# Mutating a nanobody against the human CSF1 receptor

A tryptophan on a β-strand is the landmark of this site on an Ig-like C2-type domain of human macrophage colony-stimulating factor 1 receptor. The binder is a nanobody, and both chains are numbered sequentially, without an antibody scheme. All structures and outcomes here are computed predictions, untested at the bench.

Target sequence: PEVSVIWTFINGSGTLLCAASGYPQPNVTWLQCSGHTDRCDEAQVLQVWDDPYPEVLSQEPFHKVTVQSLLTVETLEHNQTYECRAHNSVGSGSWAFIPIS

Starting nanobody: QVQLQESGGGLVQPGSSLRLSCAASGFPFDEYNMHWVRQAPGKGPEWVSIILSSGRLANYATSVKGRFSISRDNPSKTLYLQMNSLRPEDSAVYYCARANPLQMDRYGGEDAFDYRGQGTQVTVSS

Modelled complex:
């Protein structure tokens, strides 16, 4: 699945939005990772959130399904990265990283 | 051709309420998340609120949380912002904005939204 993430800054708290497209319909996993990274290795993962039923934005027979997932965090932690991953039965898709300074 | 038209602004006293509206046309409104963004004179744009395409979930900037409420009516293609307990620091031009989450990797400026309206002025003054 293809993934894009919309990051919003709210004075140390945040609303993170991720959209993914794939067939079959993908689900979404969010990761909170230590450091600013383009690749969140297993050792960097601090917390995980699953969204197995993300909101469907568009769906047509025989076409990619686009879904979105909203993660609300009370405090965006400095020197960390939030990652959105999308999965379906054919594999894991692309992801987006949101570094917090 | 995408069009967004904001209305409902005005000059009010602190503690007052206003309800802003945004009429949308030219796109499948129910397929897009919508936002409110505001800009005070001499300042950059400030994100205010998001509501998901279904209307099921919303979130707010900390400065307005608890005072502002975003809603949408998908059949009439209209977005709303109910603003209560207005303060002088809420004075700004308010814009409704459409974002394409598949083409954007952050919010924070005008470039994060592919369309916005002309804005409606809100002035809170004693």
């Amino acid at each position: 699945p293809e993934v894009s993430v919309i990051w919003t800054f709210i004075n140390g708290s945040g609303t993170l939005l991720c959209a993914a497209s794939g067939y079959p319909q993908p689900n979404v996993t969010w990761l909170q990772c230590s450091g600013h990274t383009d690749r969140c290795d297993e050792a960097q993962v601090l917390q995980v959130w699953d969204d197995p039923y993300p909101e469907v934005l568009s769906q047509e027979p025989f076409h990619k399904v686009t879904v979105q997932s909203l993660l609300t965090v009370e405090t965006l932690e400095h020197n960390q990265t939030y990652e959105c991953r999308a999965h379906n039965s054919v594999g894991s898709g692309s992801w987006a990283f949101i570094p917090i300074s | 051709q995408v069009q967004l038209q904001e209305s409902g602004g005005g000059l009010v006293q602190p503690g007052s309420s206003l309800r802003l509206s945004c009429a949308a046309s030219g796109f499948p409104f129910d397929e897009y998340n919508m936002h409110w963004v505001r800009q005070a004179p001499g300042k950059g744009p400030e994100w205010v609120s998001i509501i998901l395409s279904s209307g099921r979930l919303a979130n707010y900037a900390t400065s307005v949380k608890g005072r502002f409420s975003i809603s949408r009516d998908n059949p009439s293609k209209t977005l709303y912002l109910q603003m209560n307990s207005l303060r002088p620091e809420d004075s700004a031009v308010y814009y409704c904005a459409r974002a394409n989450p598949l083409q954007m990797d952050r919010y924070g400026g005008e470039d994060a939204f592919d369309y916005r309206g002309q804005g409606t002025q809100v002035t809170v003054s004693s």

Each mutant is built on, and compared with, the best sequence so far, called the working design. Mutations are always in the nanobody.

## Pro101 to Val

Pro101 lies in CDR3, and its contacts are unknown because the starting nanobody cannot be placed reliably on the target. Pro101 to Val likely makes binding neither tighter nor looser. The placement stays uncertain.

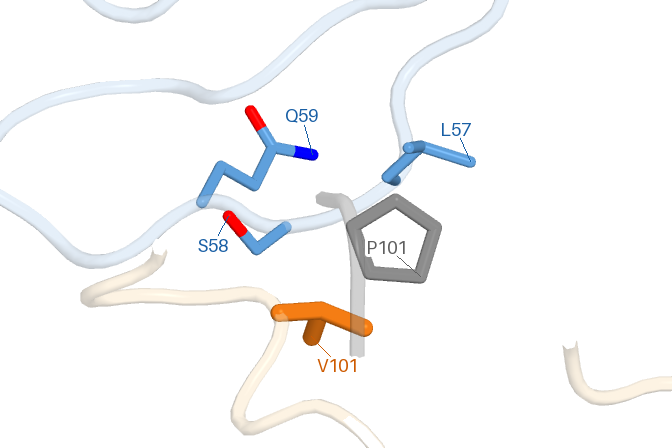
Pro101 to Val near target Leu57, Ser58 and Gln59, with the old binder overlaid on the new pose, the old side chain gray, the new orange and target residues blue. Dashes in these pictures mark polar contacts in a single prediction; the text goes by what most predictions agree on, which may be fewer bonds.

## Asn59 to Gln, Leu102 to Trp

Neither Asn59 in CDR2 nor Leu102 in CDR3 has a known partner. Once both are enlarged, the predicted interaction stays just as poor, with no dependable pose.

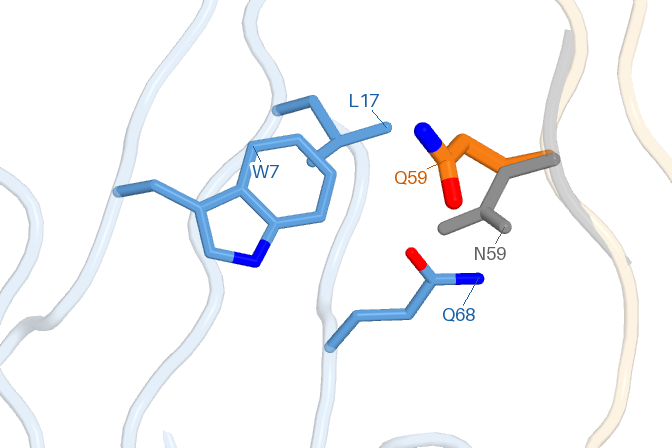
Asn59 to Gln, overlaid near target Trp7, Leu17 and Gln68.

## Asn59 to Tyr, Met104 to Phe

This mutant puts aromatic rings into CDR2 and CDR3. Its computed binding is judged equivalent to the start's, and it too lacks a clear position.

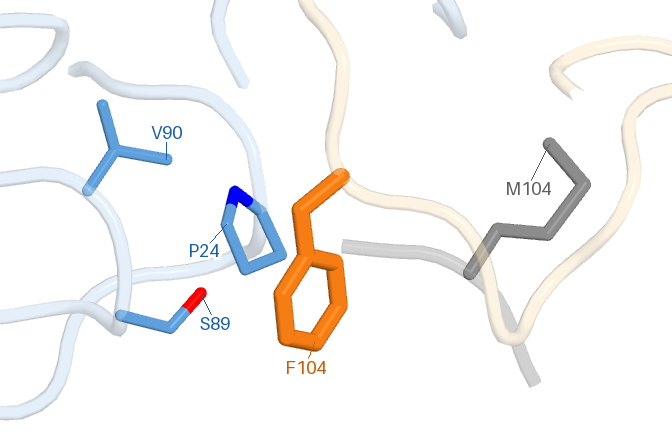
Met104 to Phe, overlaid near target Pro24, Ser89 and Val90.

## Leu102 to Glu, Met104 to Phe, Tyr107 to Phe

Here CDR3 gains an acid and a ring and loses a hydroxyl. The combination is predicted to leave binding as poor as before, with no trustworthy contacts to interpret.

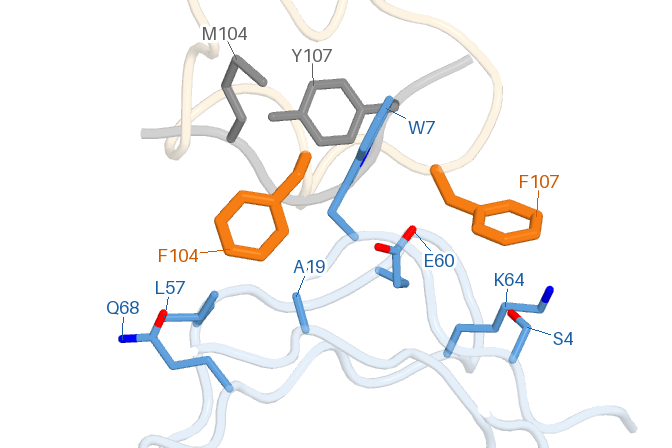
Met104 to Phe and Tyr107 to Phe, overlaid near target Trp7, Leu57 and Gln68.

## Pro101 to Val, Met104 to Phe

Two earlier CDR3 mutations are now paired. With both introduced, the modelled interaction remains equally weak and ill defined, so the start is still the working design.

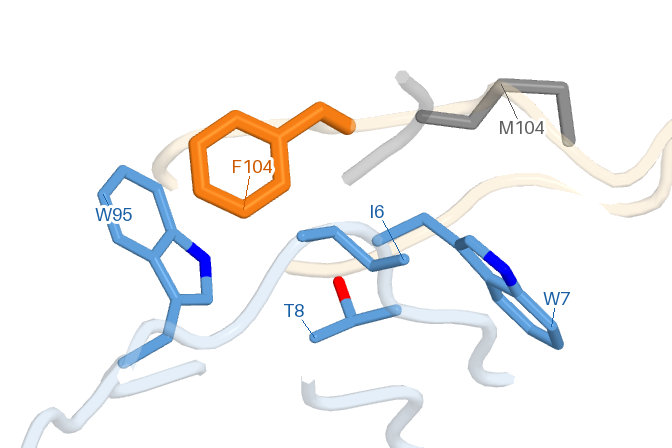
Met104 to Phe beside target Ile6, Trp7, Thr8 and Trp95.

## Glu31 to Lys

This reverses a charge in CDR1, where the glutamate has no assignable contact. Predicted binding is judged better, and the mutant becomes the working design.

The nanobody now has a credible pose, in which Lys31 only grazes target Leu57. That hardly explains the gain. One possibility is that removing a negative charge eases the approach to a surface carrying target Glu55.

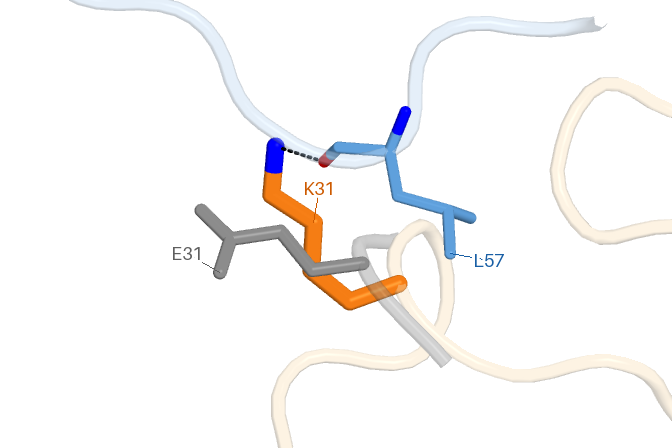
Glu31 to Lys beside target Leu57.

## Ser53 to Gly, Leu102 to Phe, Asp105 to Gly

Ser53 in CDR2 hydrogen-bonds to target Gln68. In CDR3, Leu102 has no consistent partner and Asp105 brushes target Thr8. The prediction is that these mutations probably loosen binding, so they are dropped.

The pose becomes uncertain. Two new glycines may make the loops too flexible, but no mutation can be singled out.

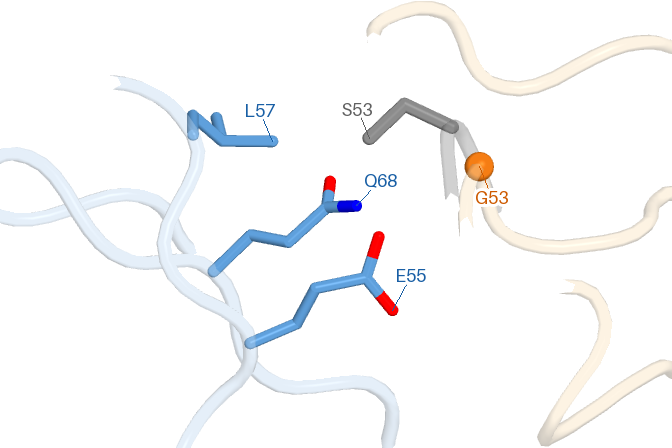
Ser53 to Gly beside target Glu55, Leu57 and Gln68.

## Ala58 to Ile, Asp105 to Gly

Ala58 in CDR2 lightly touches target Leu70, as Asp105 does target Thr8. Once both are replaced, the predicted interaction weakens.

No reliable pose remains. Crowding by the branched isoleucine and loss of the aspartate are both plausible causes.

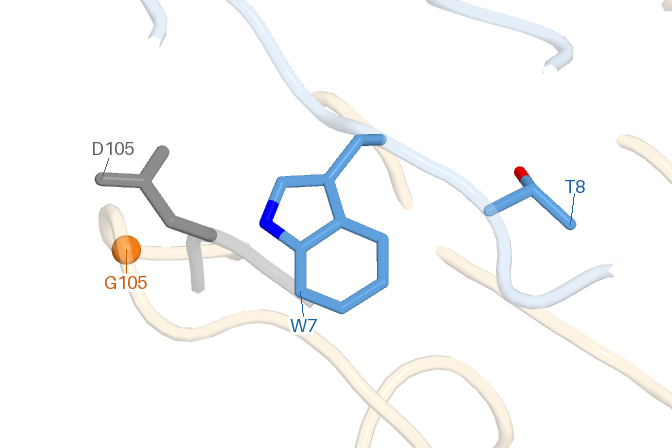
Asp105 to Gly beside target Trp7 and Thr8.

## Leu52 to Tyr, Ala58 to Met

Within CDR2, Leu52 rests against target Leu17, Glu55 and Gln68, while Ala58 just reaches target Leu70. This mutant's computed binding is judged far worse.

Its placement is unresolved, perhaps because two larger side chains cannot fit where CDR2 meets the sheet.

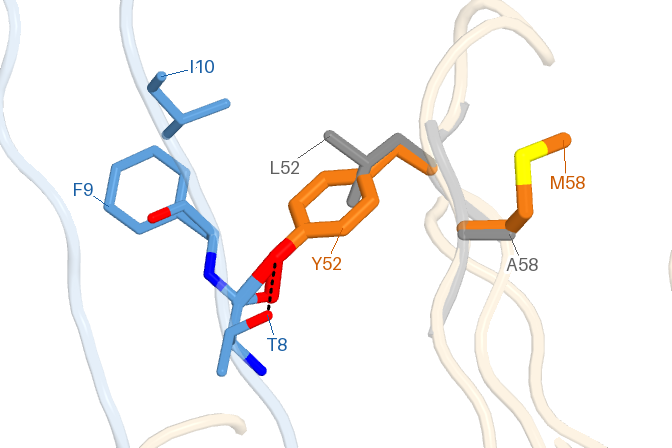
Leu52 to Tyr and Ala58 to Met, overlaid near target Thr8, Phe9 and Ile10.

## Asn33 to His, Pro101 to Trp, Met104 to His

Asn33 in CDR1 hydrogen-bonds to target Gln68, Pro101 lies against target Trp7, and Met104 skims target Trp7 and Thr8. The three mutations are expected to make a much looser binder.

The defined pose is lost. Bulky rings could disrupt the hydrogen bond, the fit around the target's tryptophan, or both.

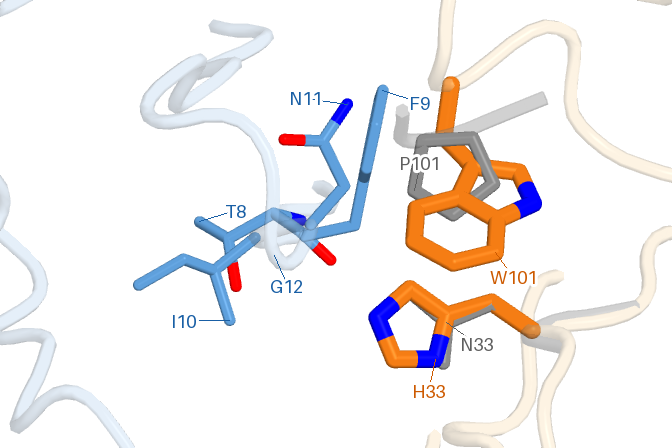
Pro101 to Trp and Asn33 to His, overlaid near target Thr8 through Gly12.

## Asn33 to Ala, Pro101 to Val, Ala112 to Phe

The same partners of target Gln68 and Trp7 change, along with Ala112, a CDR3 residue without a lasting contact. With these introduced, the modelled interaction weakens sharply.

New contacts cannot be assigned. Both mutants lacking Asn33 fare badly, which suggests its hydrogen bond matters, although both also alter Pro101.

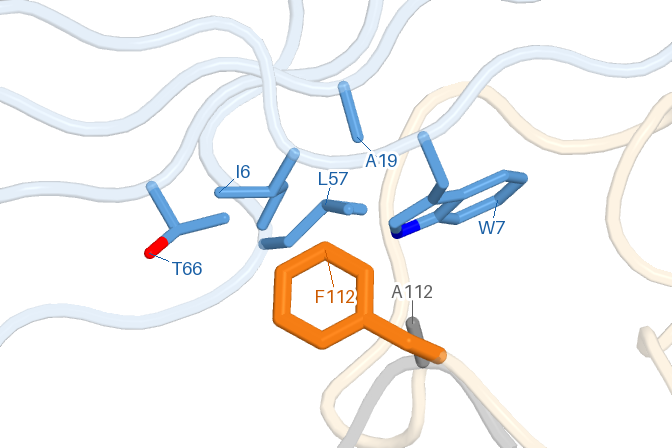
Ala112 to Phe, overlaid near target Trp7, Ala19 and Leu57.

## Ser54 to Lys

Ser54 in CDR2 hydrogen-bonds to target Glu55. Against the working design, the lysine mutant's predicted binding is judged worse.

The pose is no longer dependable. Lysine beside a glutamate looks attractive, but in this loop setting it may be unable to replace the serine's short hydrogen bond.

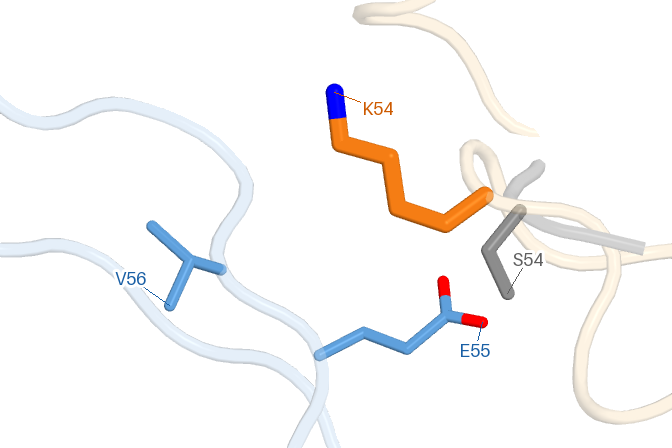
Ser54 to Lys beside target Glu55 and Val56.

## Ser54 to Phe, Tyr107 to Val

Ser54 bonds to target Glu55, and Tyr107 in CDR3 makes glancing contact with target Phe9 and Ile10. Replacing both is predicted to loosen binding greatly.

The nanobody has no clear placement. Phenylalanine lacks the serine's hydroxyl and valine lacks the tyrosine's reach, so either could contribute.

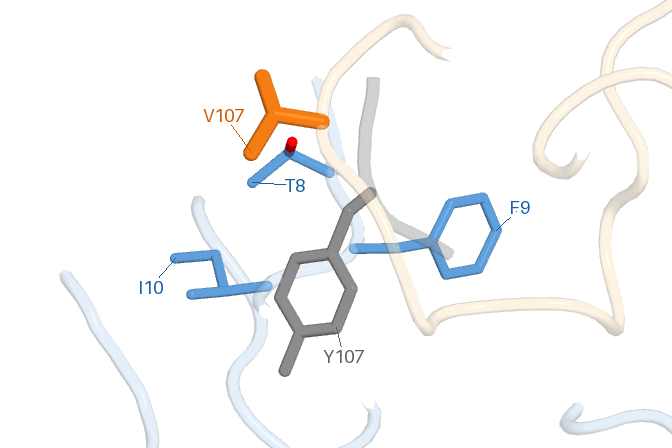
Tyr107 to Val, overlaid near target Thr8, Phe9 and Ile10.

## Ser53 to Gly, Pro101 to Ile

Ser53 bonds to target Gln68, and Pro101 sits on target Trp7. Once these mutations are introduced, the predicted interaction strengthens, and both join Lys31 in the working design.

The backbones of Gly53 and Ser54 now hydrogen-bond to target Glu55, while Ile101 nestles against target Leu17, Cys18 and Ala19. Nanobody Leu52 trades target Gln68 for Leu70, and nanobody Arg56 loses its salt bridge to target Glu55.

Glycine may let the backbone cradle the acid while isoleucine extends the hydrophobic contact, but their contributions cannot be separated.

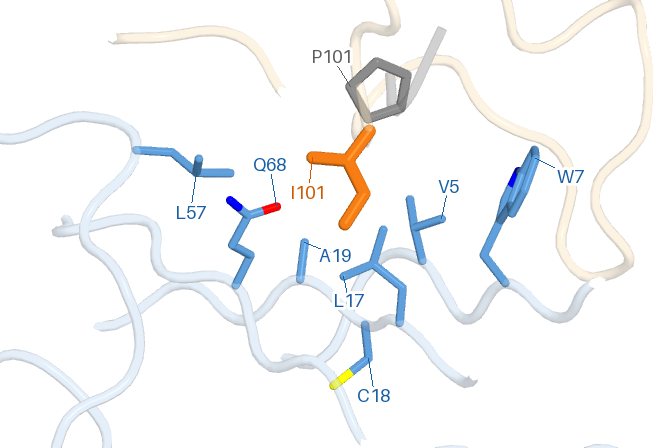
Pro101 to Ile among target Trp7, Leu17, Cys18 and Ala19.

## Ile50 to Val, Gly108 to Arg

Ile50 in CDR2 presses against target Leu17 and Leu70, and Gly108 in CDR3 grazes target Trp7 and Thr8. The mutant's modelled binding is judged far worse.

It has no reliable pose. Valine may leave a hydrophobic gap, or arginine may not fit where glycine does.

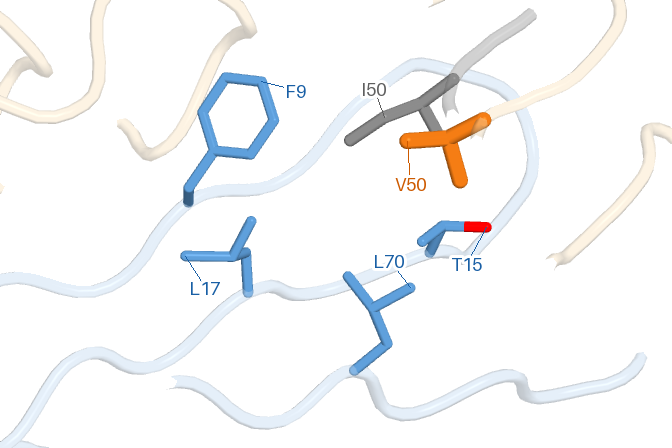
Ile50 to Val beside target Phe9, Thr15, Leu17 and Leu70.

## Lys31 to Glu, Asn100 to Asp, Ala112 to Glu

Lys31 brushes target Leu57, Asn100 in CDR3 has no regular partner, and Ala112 now leans on target Trp7. Making all three acidic is expected to give a far looser binder.

The placement becomes uncertain. This undoes the helpful change at position 31 and puts charge against an aromatic surface, either of which could be costly.

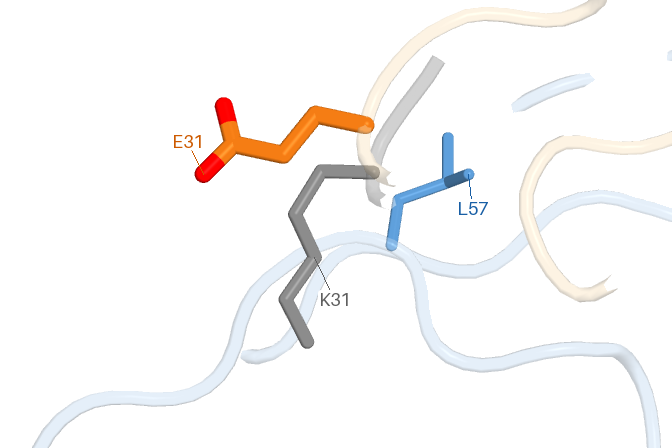
Lys31 to Glu beside target Leu57.

## Ala58 to Ser, Gln103 to Lys, Asp111 to Val

Ala58 has only marginal contact with target Leu70, and neither Gln103 nor Asp111 in CDR3 engages the target consistently. Once all three change, the predicted interaction strengthens greatly, and they are carried forward.

The pose shifts. Lys103 forms a backbone-to-backbone hydrogen bond with target Thr8, Met104 gains packing against target Val5 and Ile6, and Ser54 settles against target Glu55. Ser58 still only skims target Leu70, and Val111 has no steady partner.

Because the new bond uses main-chain atoms, the gain may reflect a better-seated CDR3, possibly helped by the more positive charge. The credit belongs to the set.

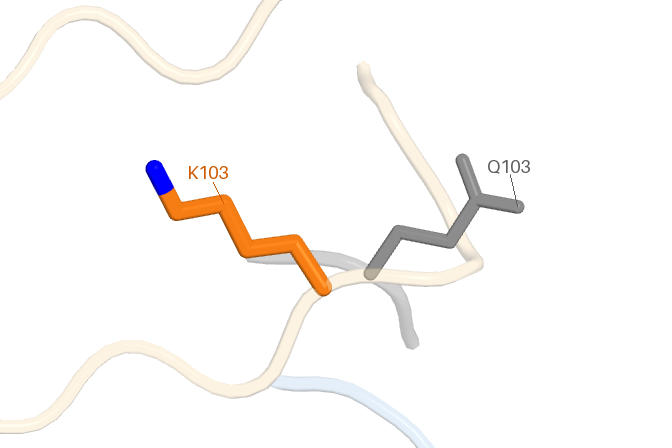
Gln103 to Lys in overlay, with no target residue near enough to draw.

## Asp105 to Gly

Asp105 now makes backbone hydrogen bonds to target Thr8 and Trp95 and lies against target Ile10. Glycine here is predicted to make a looser binder, so the aspartate stays.

The backbone bonds survive, but the contact with target Ile10 goes. Nanobody Met104 also loses target Val5, and nanobody Arg106 loses target Ile98. The aspartate side chain therefore seems to help hold its neighbours in position.

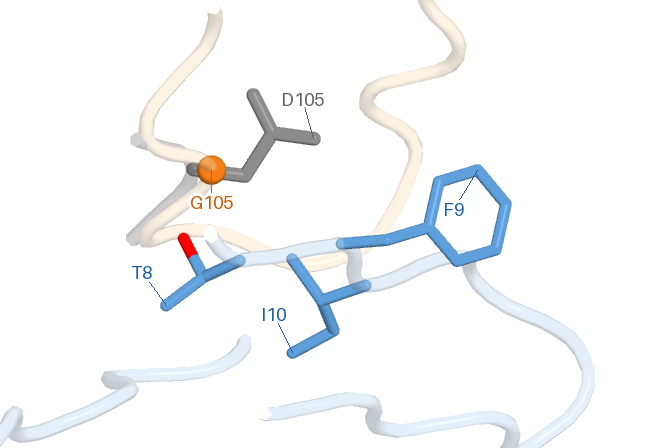
Asp105 to Gly beside target Thr8, Phe9 and Ile10.

## Ser54 to Lys, next to Gly53

Ser54 now rests on target Glu55 and bonds to it through both backbone and side chain. Against this working design, the lysine mutant's computed binding is judged better, and it is kept.

Lys54 retains the backbone bond and packing with target Glu55 and adds a hydrogen bond to the backbone of target Val56. Farther away, nanobody Tyr107 gains a main-chain bond with target Ile100.

The same mutation is unfavourable in the earlier background. Plausibly, once the CDR2 backbone holds the glutamate, the serine hydroxyl is dispensable, though the shifted pose may also matter.

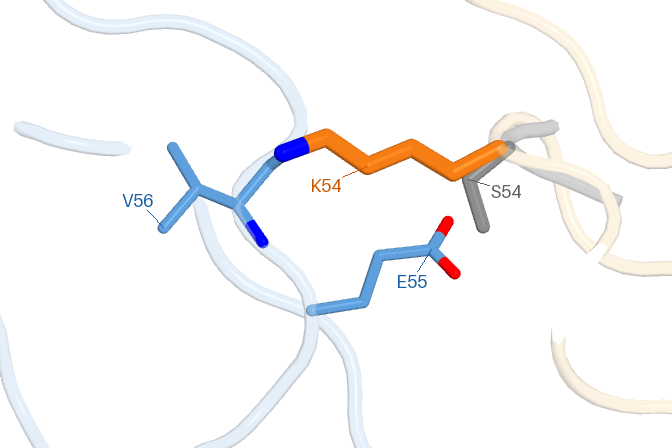
Ser54 to Lys beside target Glu55 and Val56.

## The best design and what this target wants

The overall best carries Glu31 to Lys, Ser53 to Gly, Ser54 to Lys, Ala58 to Ser, Pro101 to Ile, Gln103 to Lys and Asp111 to Val. It is predicted to bind far better than the start, with a confidently modelled interface.

Final nanobody: QVQLQESGGGLVQPGSSLRLSCAASGFPFDKYNMHWVRQAPGKGPEWVSIILGKGRLSNYATSVKGRFSISRDNPSKTLYLQMNSLRPEDSAVYYCARANILKMDRYGGEVAFDYRGQGTQVTVSS

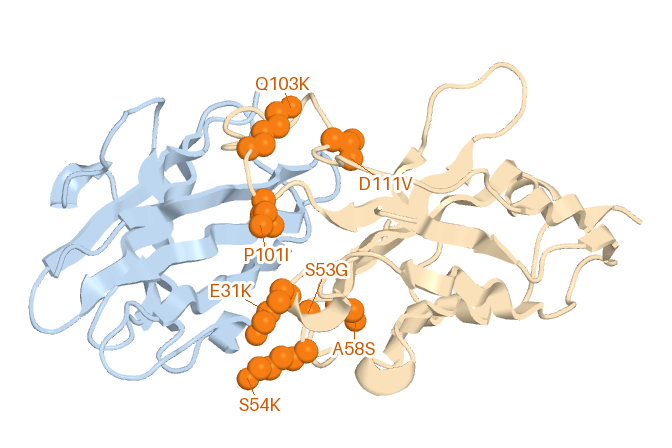
The whole complex, with the target pale blue, the nanobody pale orange and side chains that differ from the start as orange spheres.

The predictions favor a CDR3 that bonds through its backbone: Lys103 to target Thr8, Asp105 to target Thr8 and Trp95, Arg106 to target Ile98, and Tyr107 to target Ile100. Hydrophobic side chains complete the fit. In this pose, Ile101 and Met104 cover target Trp7, with Met104 also reaching target Trp95. Nanobody His35 and Ala112 meet target Phe9, and framework Trp47 rests on target Asn11 and Ser13.

In CDR2, they favor aliphatic residues at 50 and 52, glycine at 53 and a backbone that holds target Glu55, with lysine at 54 helping only in the later background. Small residues appear to suit position 58. In CDR1, lysine is preferred over glutamate at 31, where it ends up bonding to the backbone of target Leu57, and the amide of Asn33 suits target Gln68.

The predictions argue against glycine at 105. Less certainly, since these mutations come in groups, they also disfavor added acids, loss of Asn33 and bulky replacements at 52, 58, 108 or 112.